The target is a FeoA domain protein from the Terrabacteria group, a member of a family associated with bacterial ferrous iron uptake. The binder is an antibody Fv.

Target sequence, possibly one domain of a longer protein: MEQKSVYDMDIGEKGVISDLLNFDIKTRHRFLDLGIAPQSKITLLNRVNFKHLYLIEVDDVEFCIRKVDAKNVIVTIE

Starting Fv: VH: QVQLVQSGAEVKKPGASVKVSCKASGYTFTDRIMHWVRQAPGQGLEWMGRIQNKKGITKYAPRLQDRVTMTRDTSTSTVYMELSSLRSEDTAVYYCASFKRPLAYWGQGTTVTVSS VL: DVVMTQSPLSLPVTLGQPASISCKSSQSEGDDLNILLLNWFQQRPGQSPRRLIYQLSKRAPGVPDRFSGSGSGTDFTLKISRVEAEDVGVYYCLQRFDTTDLFGQGTRLEIK

Structure prediction before any mutation:
């Protein structure tokens, strides 16, 4: 099973979030409260490269995150 | 076929509460978000909040957060919206909606009338 | 508080002519994180709303290509290249944020 960050995913690629361990504790807590958490299904829906934005879907909720955060959301690819 | 079927119309007095149900079918309930949106007579749409069906995580519109509660029952694929301390301005059609891209599905609407 | 402001609120249009509806976020400059979370909905008289546009510019299935969405920063536009009779209704933008979603107040499109 391949693991990569959201930053490294291709548009349309699906997986399950494996860990958020590289976040600082405040950001990790915020993501967990939003539902961006280990064992959640995730899809990369779109990317706006010049703004470093990543549109993700986690358990049917859409979030837009910045490149720095996308690098820290680790996903096991399906 | 995706269907969202809501409970019937309600007439309430000021100060009471109302609980509207929304039963979903035609998709995997626990993979989805349910939104609640209301529309007062002659007015626009107002987003009330959402619930993530899998984990029960809710987000509410700030104007309503003190009075609204959303819950779900995964065994019956049903979401509930309860609005307390009703006022005449809460008279509206209440919709549940699933906004999973690219499609959006809306319930038929539930008319709630608050009158003294 | 963040608000979504639509203009115009009332839009009488001659059949076959173009129409343009604006939606502006009061969120400050530099927070364009949410541009991909902009949606447009249409509500025909007596009906539940339906999605027209998601992810700023993508048409939902079954939506004619005369509808297009665009925008940048806090300014968003829905365009109808040639208005048809079935386009009568109220149009809403919906901007999603991390904690809330917000509708614009609506634009009523009518044939003059």
């Amino acid at each position: 099973m391949e693991q990569k960050s959201v930053y490294d995913m291709d548009i349309g690629e699906k997986g399950v979030i494996s860990d958020l361990l590289n976040f600082d504790i405040k950001t990790r807590h915020r993501f967990l409260d939003l539902g961006i958490a280990p064992q959640s299904k995730i899809t990369l829906l779109n990317r706006v490269n010049f703004k470093h934005l990543y549109l993700i879907e986690v358990d049917d909720v859409e979030f837009c995150i910045r490149k720095v955060d996308a690098k820290n959301v680790i996903v096991t690819i399906e | 076929q995706v269907q969202l079927v809501q409970s019937g119309a309600e007439v309430k007095k000021p100060g009471a509460s109302v609980k509207v149900s929304c039963k979903a079918s035609g998709y995997t309930f626990t993979d989805r978000i349910m939104h609640w949106v209301r529309q007062a007579p002659g007015q626009g749409l107002e987003w009330m909040g959402r619930i993530q069906n899998k984990k029960g995580i809710t987000k509410y519109a700030p104007r309503l957060q003190d009075r609204v509660t959303m819950t779900r029952d995964t065994s019956t694929s049903t979401v509930y919206m309860e609005l307390s301390s009703l006022r005449s301005e809460d008279t509206a059609v209440y919709y549940c909606a699933s906004f999973k891209r690219p499609l959006a599905y809306w319930g038929q609407g539930t008319t709630v009338t608050v009158s003294s | 508080d963040v608000v979504m402001t639509q203009s115009p609120l009332s839009l009488p249009v001659t059949l076959g002519q173009p129409a343009s509806i604006s939606c502006k976020s009061s969120q400050s400059e530099g927070d364009d994180l949410n541009i991909l979370l902009l949606n447009w909905f249409q509500q025909r008289p007596g009906q539940s709303p339906r999605r027209l546009i998601y992810q700023l510019s993508k048409r939902a299935p079954g939506v004619p290509d005369r509808f297009s969405g665009s925008g940048s920063g806090t300014d968003f536009t829905l365009k109808i290249s040639r208005v048809e009779a079935e386009d009568v209704g109220v149009y809403y933008c919906l901007q999603r944020f991390d904690t809330t979603d917000l509708f614009g107040q609506g634009t009523r499109l009518e044939i003059k």

The site combines a helical stretch (Arg30, Asp33, Leu34), an acidic loop (Asp59, Asp60) and strands bearing both nonpolar and charged side chains, including Val48, Leu53, Leu55 and the run from Val61 to Arg66. Heavy- and light-chain residues carry the prefixes H: and L:, and target residues carry none. Numbering is sequential along each chain. All structures and binding outcomes here come from prediction, and none has been measured. Each mutant is built on and compared with the incumbent, the best design so far.

The first mutant is L:G30E + L:L36Y, both in CDR-L1. L:Gly30 grazes Arg66, and L:Leu36 rests on Val48 and Leu55. The pair is predicted to be helpful and becomes the incumbent. L:Tyr36 lies against Val48 and Leu53, while L:Glu30 makes no lasting contact. Nearby, L:Asp32 gains a salt bridge to Arg66, though other polar contacts are lost. The ring plausibly suits this nonpolar patch, but neither mutation can be credited alone.

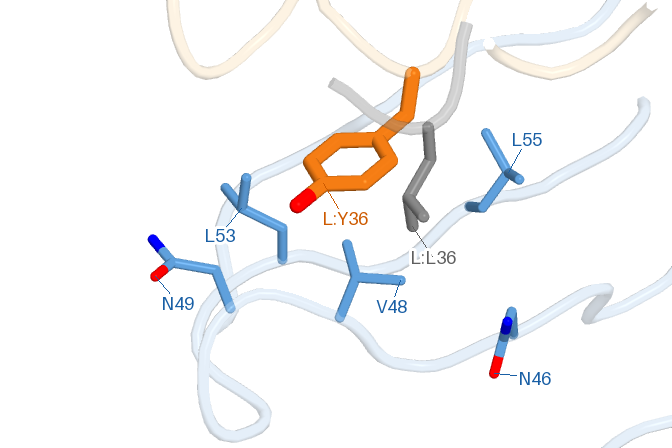
L:L36Y beside Val48, Leu53 and Leu55, with the old side chain gray, the new one orange and target residues blue. In every panel, a dashed line is a polar contact in that particular model; some don't hold up in repeat predictions, and the text doesn't count them.

L:L37Y replaces a CDR-L1 leucine that lies against Glu62 and Phe63. The mutant is predicted to bind far worse. No reliable binding mode emerges, perhaps because the larger ring is hard to accommodate against this strand.

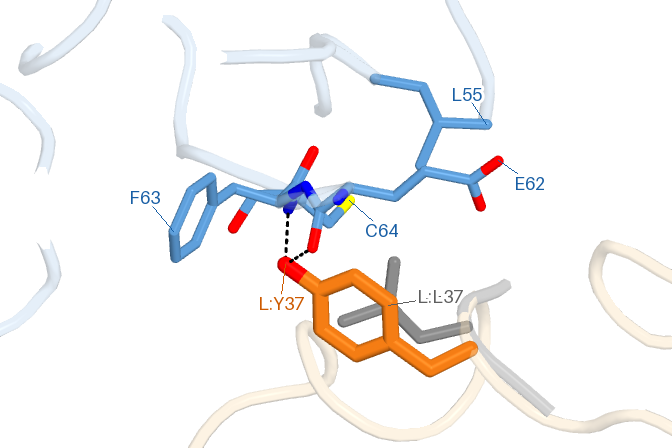
L:L37Y with Leu55, Glu62, Phe63 and Cys64.

In H:K55N + L:L33I, the CDR-H2 lysine only brushes Pro38, while the CDR-L1 leucine covers Cys64, Ile65 and Arg66. The combination is predicted to be harmful. H:Asn55 finds no stable partner, and L:Ile33 moves to Arg30, Phe31 and Leu34. The L:Asp32 salt bridge disappears. Displacement of the loop may be responsible, although the two mutations are confounded.

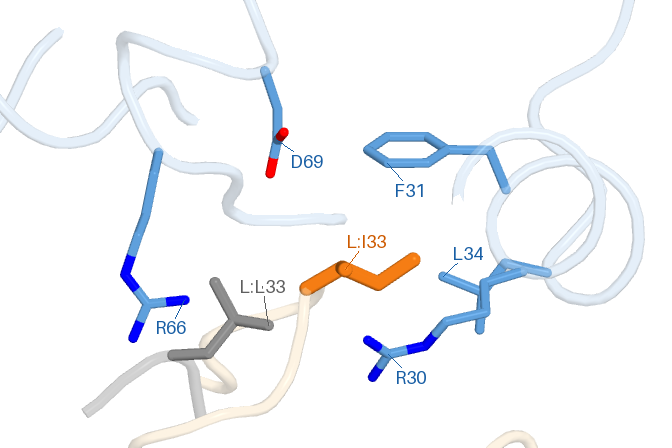
L:L33I with Arg30, Phe31, Leu34 and Arg66, the old binder superposed on the new pose.

L:Q55L + L:T99V alters a CDR-L2 glutamine touching Leu55 and a CDR-L3 threonine touching Leu34. The pair is predicted to be harmless but no improvement, so the incumbent stays. L:Val99 keeps the Leu34 contact, as its threonine-like shape would suggest. L:Leu55 turns to Glu62, which loses its salt bridge with H:Arg101, while L:Tyr36 picks up the target's Leu55. Gains and losses may cancel.

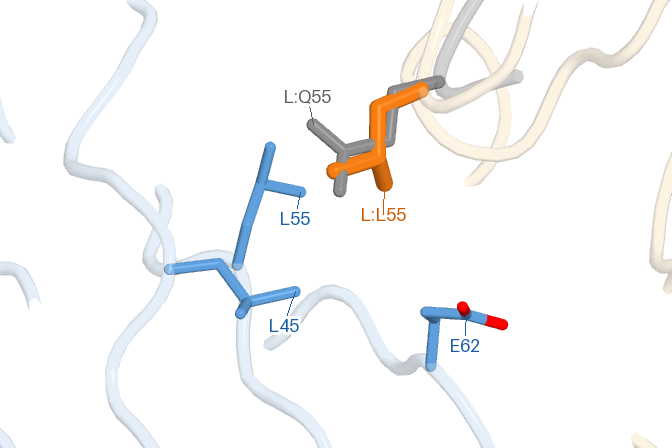
L:Q55L with Leu45, Leu55 and Glu62.

H:K55R exchanges the lysine that skims Pro38 for another cation. Predicted binding is about the same, and the mutation is not kept. The arginine hydrogen-bonds to Ser40 and the Pro38 backbone, but such bonds may do little more than replace bonds to water.

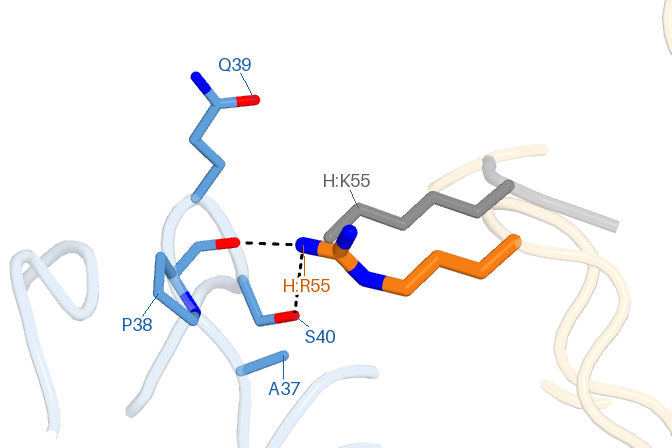
H:K55R with Ala37, Pro38, Gln39 and Ser40.

L:L37E + L:Y54L changes the leucine against Glu62 and Phe63, together with a framework tyrosine that has no persistent target contact. This mutant is predicted to be very harmful, and it cannot be placed on the target with confidence. A carboxylate beside Glu62 would be expected to repel it, though the framework change could also unsettle the neighboring loops.

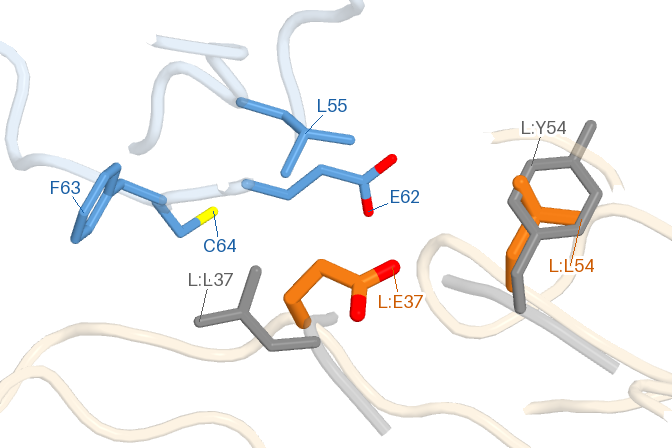
L:L37E + L:Y54L with Leu55, Glu62, Phe63 and Cys64.

H:Q52N shortens a CDR-H2 side chain that hydrogen-bonds to Asp59. The mutant is predicted to bind better and takes over as incumbent. H:Asn52 itself hardly reaches Asp59, but H:Lys55 now forms a salt bridge with that residue and a hydrogen bond with Ser40, and H:Arg50 settles on Val61. The L:Asp32 salt bridge is lost. The shorter amide seems to make room for its neighbors, so a residue can help by contacting less.

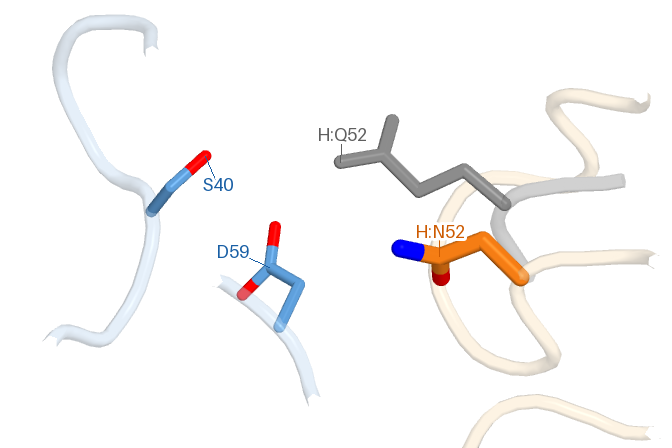
H:Q52N with Ser40 and Asp59.

In L:L33I + L:R96L, the leucine now sits against Leu53 and Arg66, and the CDR-L3 arginine hydrogen-bonds to the Glu62 backbone. Together the mutations are predicted to be very harmful. L:Ile33 touches Leu53 and Cys64, L:Leu96 scarcely meets Glu62, and contacts with Val61, Asp33 and Leu34 vanish elsewhere. Either change could be responsible.

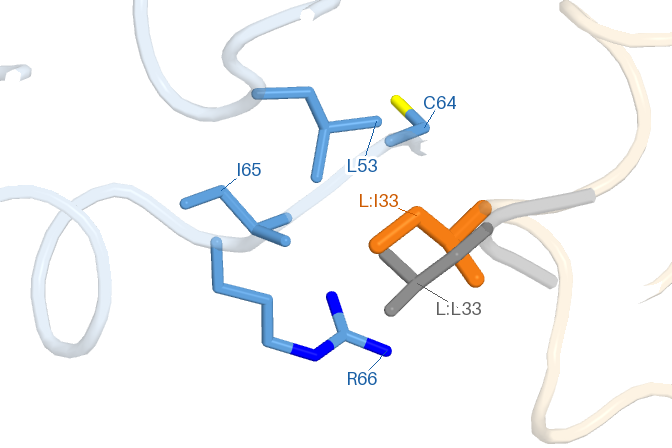
L:L33I with Leu53, Cys64, Ile65 and Arg66.

L:L33I alone tests the leucine against Leu53 and Arg66. It is predicted to bind far worse. The pose shifts, the isoleucine again lands on Arg30, Phe31 and Leu34, and the heavy chain loses its hold on Val61 and Asp33 despite new backbone hydrogen bonds from CDR-L1. Isoleucine matches leucine in size, so the likely problem is shape: it branches closer to the backbone.

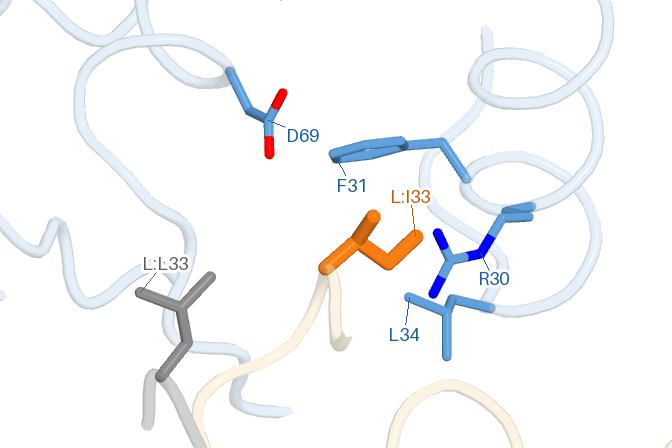
L:L33I with Arg30, Phe31, Leu34 and Asp69, the old binder overlaid on the new pose.

L:R96L alone replaces the arginine bonded to the Glu62 backbone. This too is predicted to be very harmful. Leucine barely reaches Glu62, and a regained L:Asp32 salt bridge does not compensate. The position probably needs a long hydrogen-bond donor, and positive charge may help beside this acidic strand.

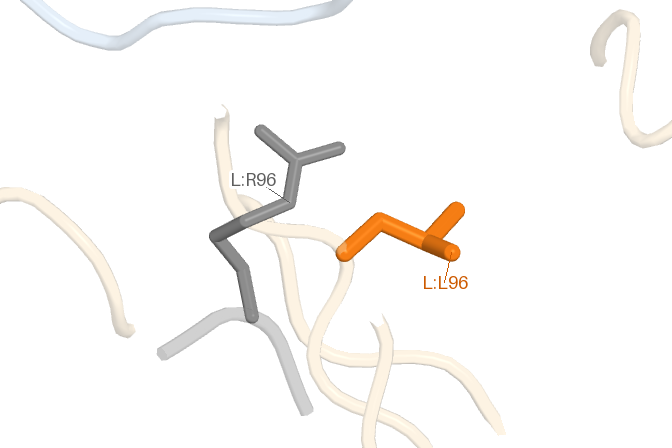
L:R96L, with the old binder overlaid on the new pose and no target residue near enough to draw.

L:Q55I changes the glutamine resting on the target's Leu55. Predicted binding is far worse. The isoleucine touches both Leu45 and Leu55, yet heavy-chain contacts with Val61, Ser40 and Asp33 are lost. Since leucine was tolerated here in an earlier double mutant, branching near the backbone is a likelier cause than hydrophobicity.

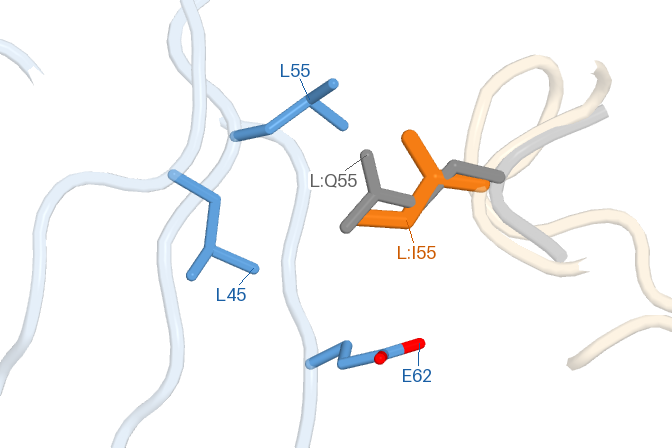
L:Q55I with Leu45, Leu55 and Glu62.

H:I33N + L:I35A replaces two isoleucines. The one in CDR-H1 lies against Asp60 and Val61 and makes a backbone hydrogen bond to Asp60, while the one in CDR-L1 has no lasting target contact. The pair is predicted to be helpful and becomes the incumbent. H:Asn33 keeps the Asp60 contacts and adds a hydrogen bond to the Asp59 backbone. L:Ala35 stays clear of the target, but its neighbor L:Tyr36 now reaches Cys64. An amide plausibly suits the polar loop, and the alanine may let CDR-L1 settle, but their shares are unknown.

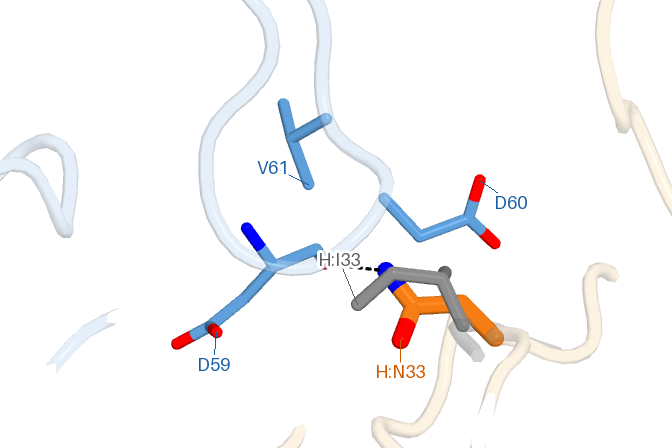
H:I33N with Asp59, Asp60 and Val61.

H:N33A + L:Y36F trims the asparagine bonded to Asp59 and Asp60 and removes the hydroxyl from the tyrosine on Val48, Leu53 and Cys64. The mutant is predicted to bind worse. H:Ala33 only grazes the loop, and L:Phe36 keeps Val48 and Leu53 but loses Cys64. Either loss could explain the decline.

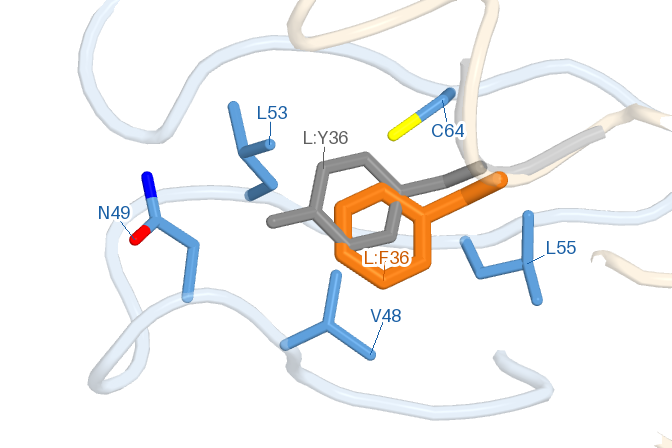
L:Y36F with Val48, Asn49, Leu53, Leu55 and Cys64.

L:Y36N + L:L37S alters that tyrosine and the adjacent leucine, which spans Glu62, Phe63 and Cys64. The change is predicted to be very harmful, leaving no dependable model of the complex. Small polar side chains presumably cannot cover this largely nonpolar surface.

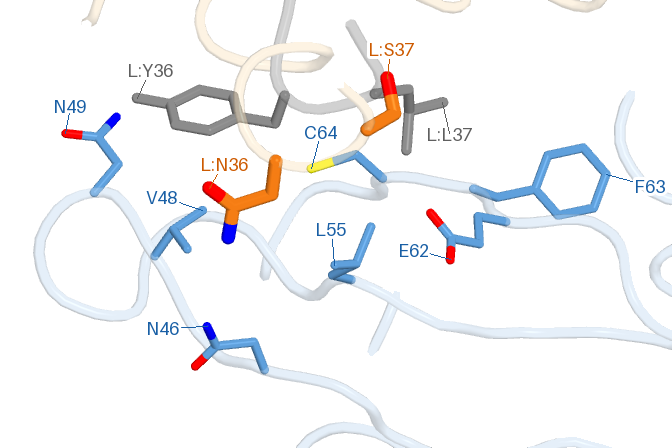
L:Y36N + L:L37S with Val48, Leu55, Glu62, Phe63 and Cys64.

L:L33F + L:L37Y puts rings in place of two leucines, the first against Leu53, Cys64 and Arg66 and the second against Glu62, Phe63 and Cys64. The mutant is predicted to bind far worse. L:Phe33 touches Cys64 and Ile65, while L:Tyr37 adds Leu55 and hydrogen bonds to the backbones of Ile56 and Phe63. These plentiful contacts do not explain the result, but it agrees with the earlier outcome for L:L37Y alone.

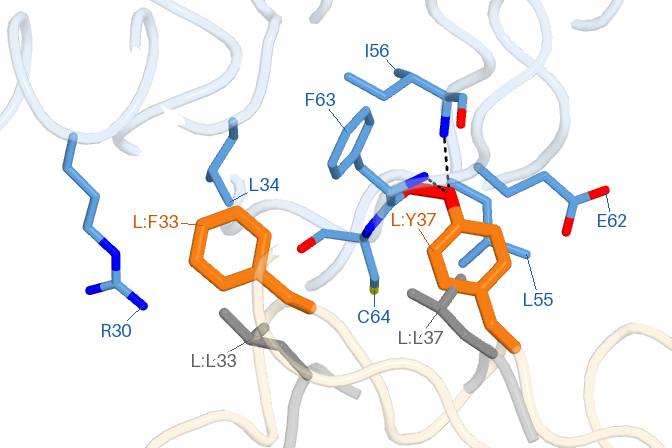
L:L33F + L:L37Y with Leu55, Ile56, Glu62, Phe63 and Cys64.

L:L33G + L:Y36P removes the leucine on Leu53, Cys64 and Arg66 and the tyrosine on Val48, Leu53 and Cys64. It is predicted to be very harmful, and no trustworthy pose is found. Both mutations shed packing surface, and glycine and proline may also distort the loop.

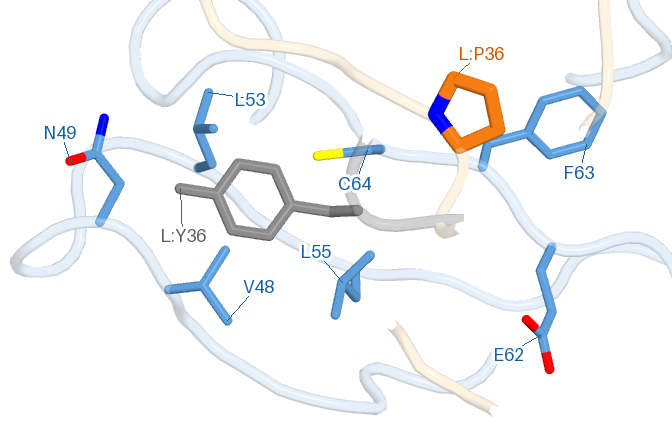
L:Y36P with Val48, Leu53, Leu55 and Cys64, the mutant laid onto the earlier design's pose.

The best design therefore carries H:I33N + H:Q52N + L:G30E + L:L36Y + L:I35A. It is predicted to bind far better than the starting Fv, with a confidently modelled interface.

Final Fv: VH: QVQLVQSGAEVKKPGASVKVSCKASGYTFTDRNMHWVRQAPGQGLEWMGRINNKKGITKYAPRLQDRVTMTRDTSTSTVYMELSSLRSEDTAVYYCASFKRPLAYWGQGTTVTVSS VL: DVVMTQSPLSLPVTLGQPASISCKSSQSEEDDLNAYLLNWFQQRPGQSPRRLIYQLSKRAPGVPDRFSGSGSGTDFTLKISRVEAEDVGVYYCLQRFDTTDLFGQGTRLEIK

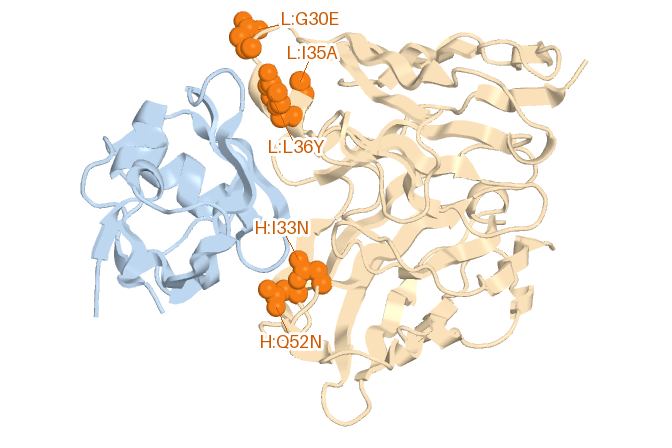
The final complex, with the target pale blue, the binder pale orange and side chains that differ from the start as orange spheres.

The predictions favor a closely fitted nonpolar CDR-L1 over Val48, Leu53, Phe63 and Cys64. This means leucine at L:33 and L:37 and, on the evidence of paired mutations, tyrosine at L:36. At the acidic loop they favor short amides: asparagine at H:52, which appears to let H:Lys55 reach Asp59, and probably asparagine at H:33 to bond with the backbone. Glu62 is best served by arginine at L:96. In the final model, H:Arg101 also pairs with Glu57 and Glu62, and L:Asp98 with Arg30, although neither binder residue is tested by mutation.

The predictions disfavor isoleucine at L:33 or L:55, tyrosine at L:37, leucine at L:96, and pairs of mutations that strip the large nonpolar side chains from CDR-L1. Extra contacts at a mutated residue are no guarantee of better predicted binding, and this target seems to reward side chains that also let their neighbors fit.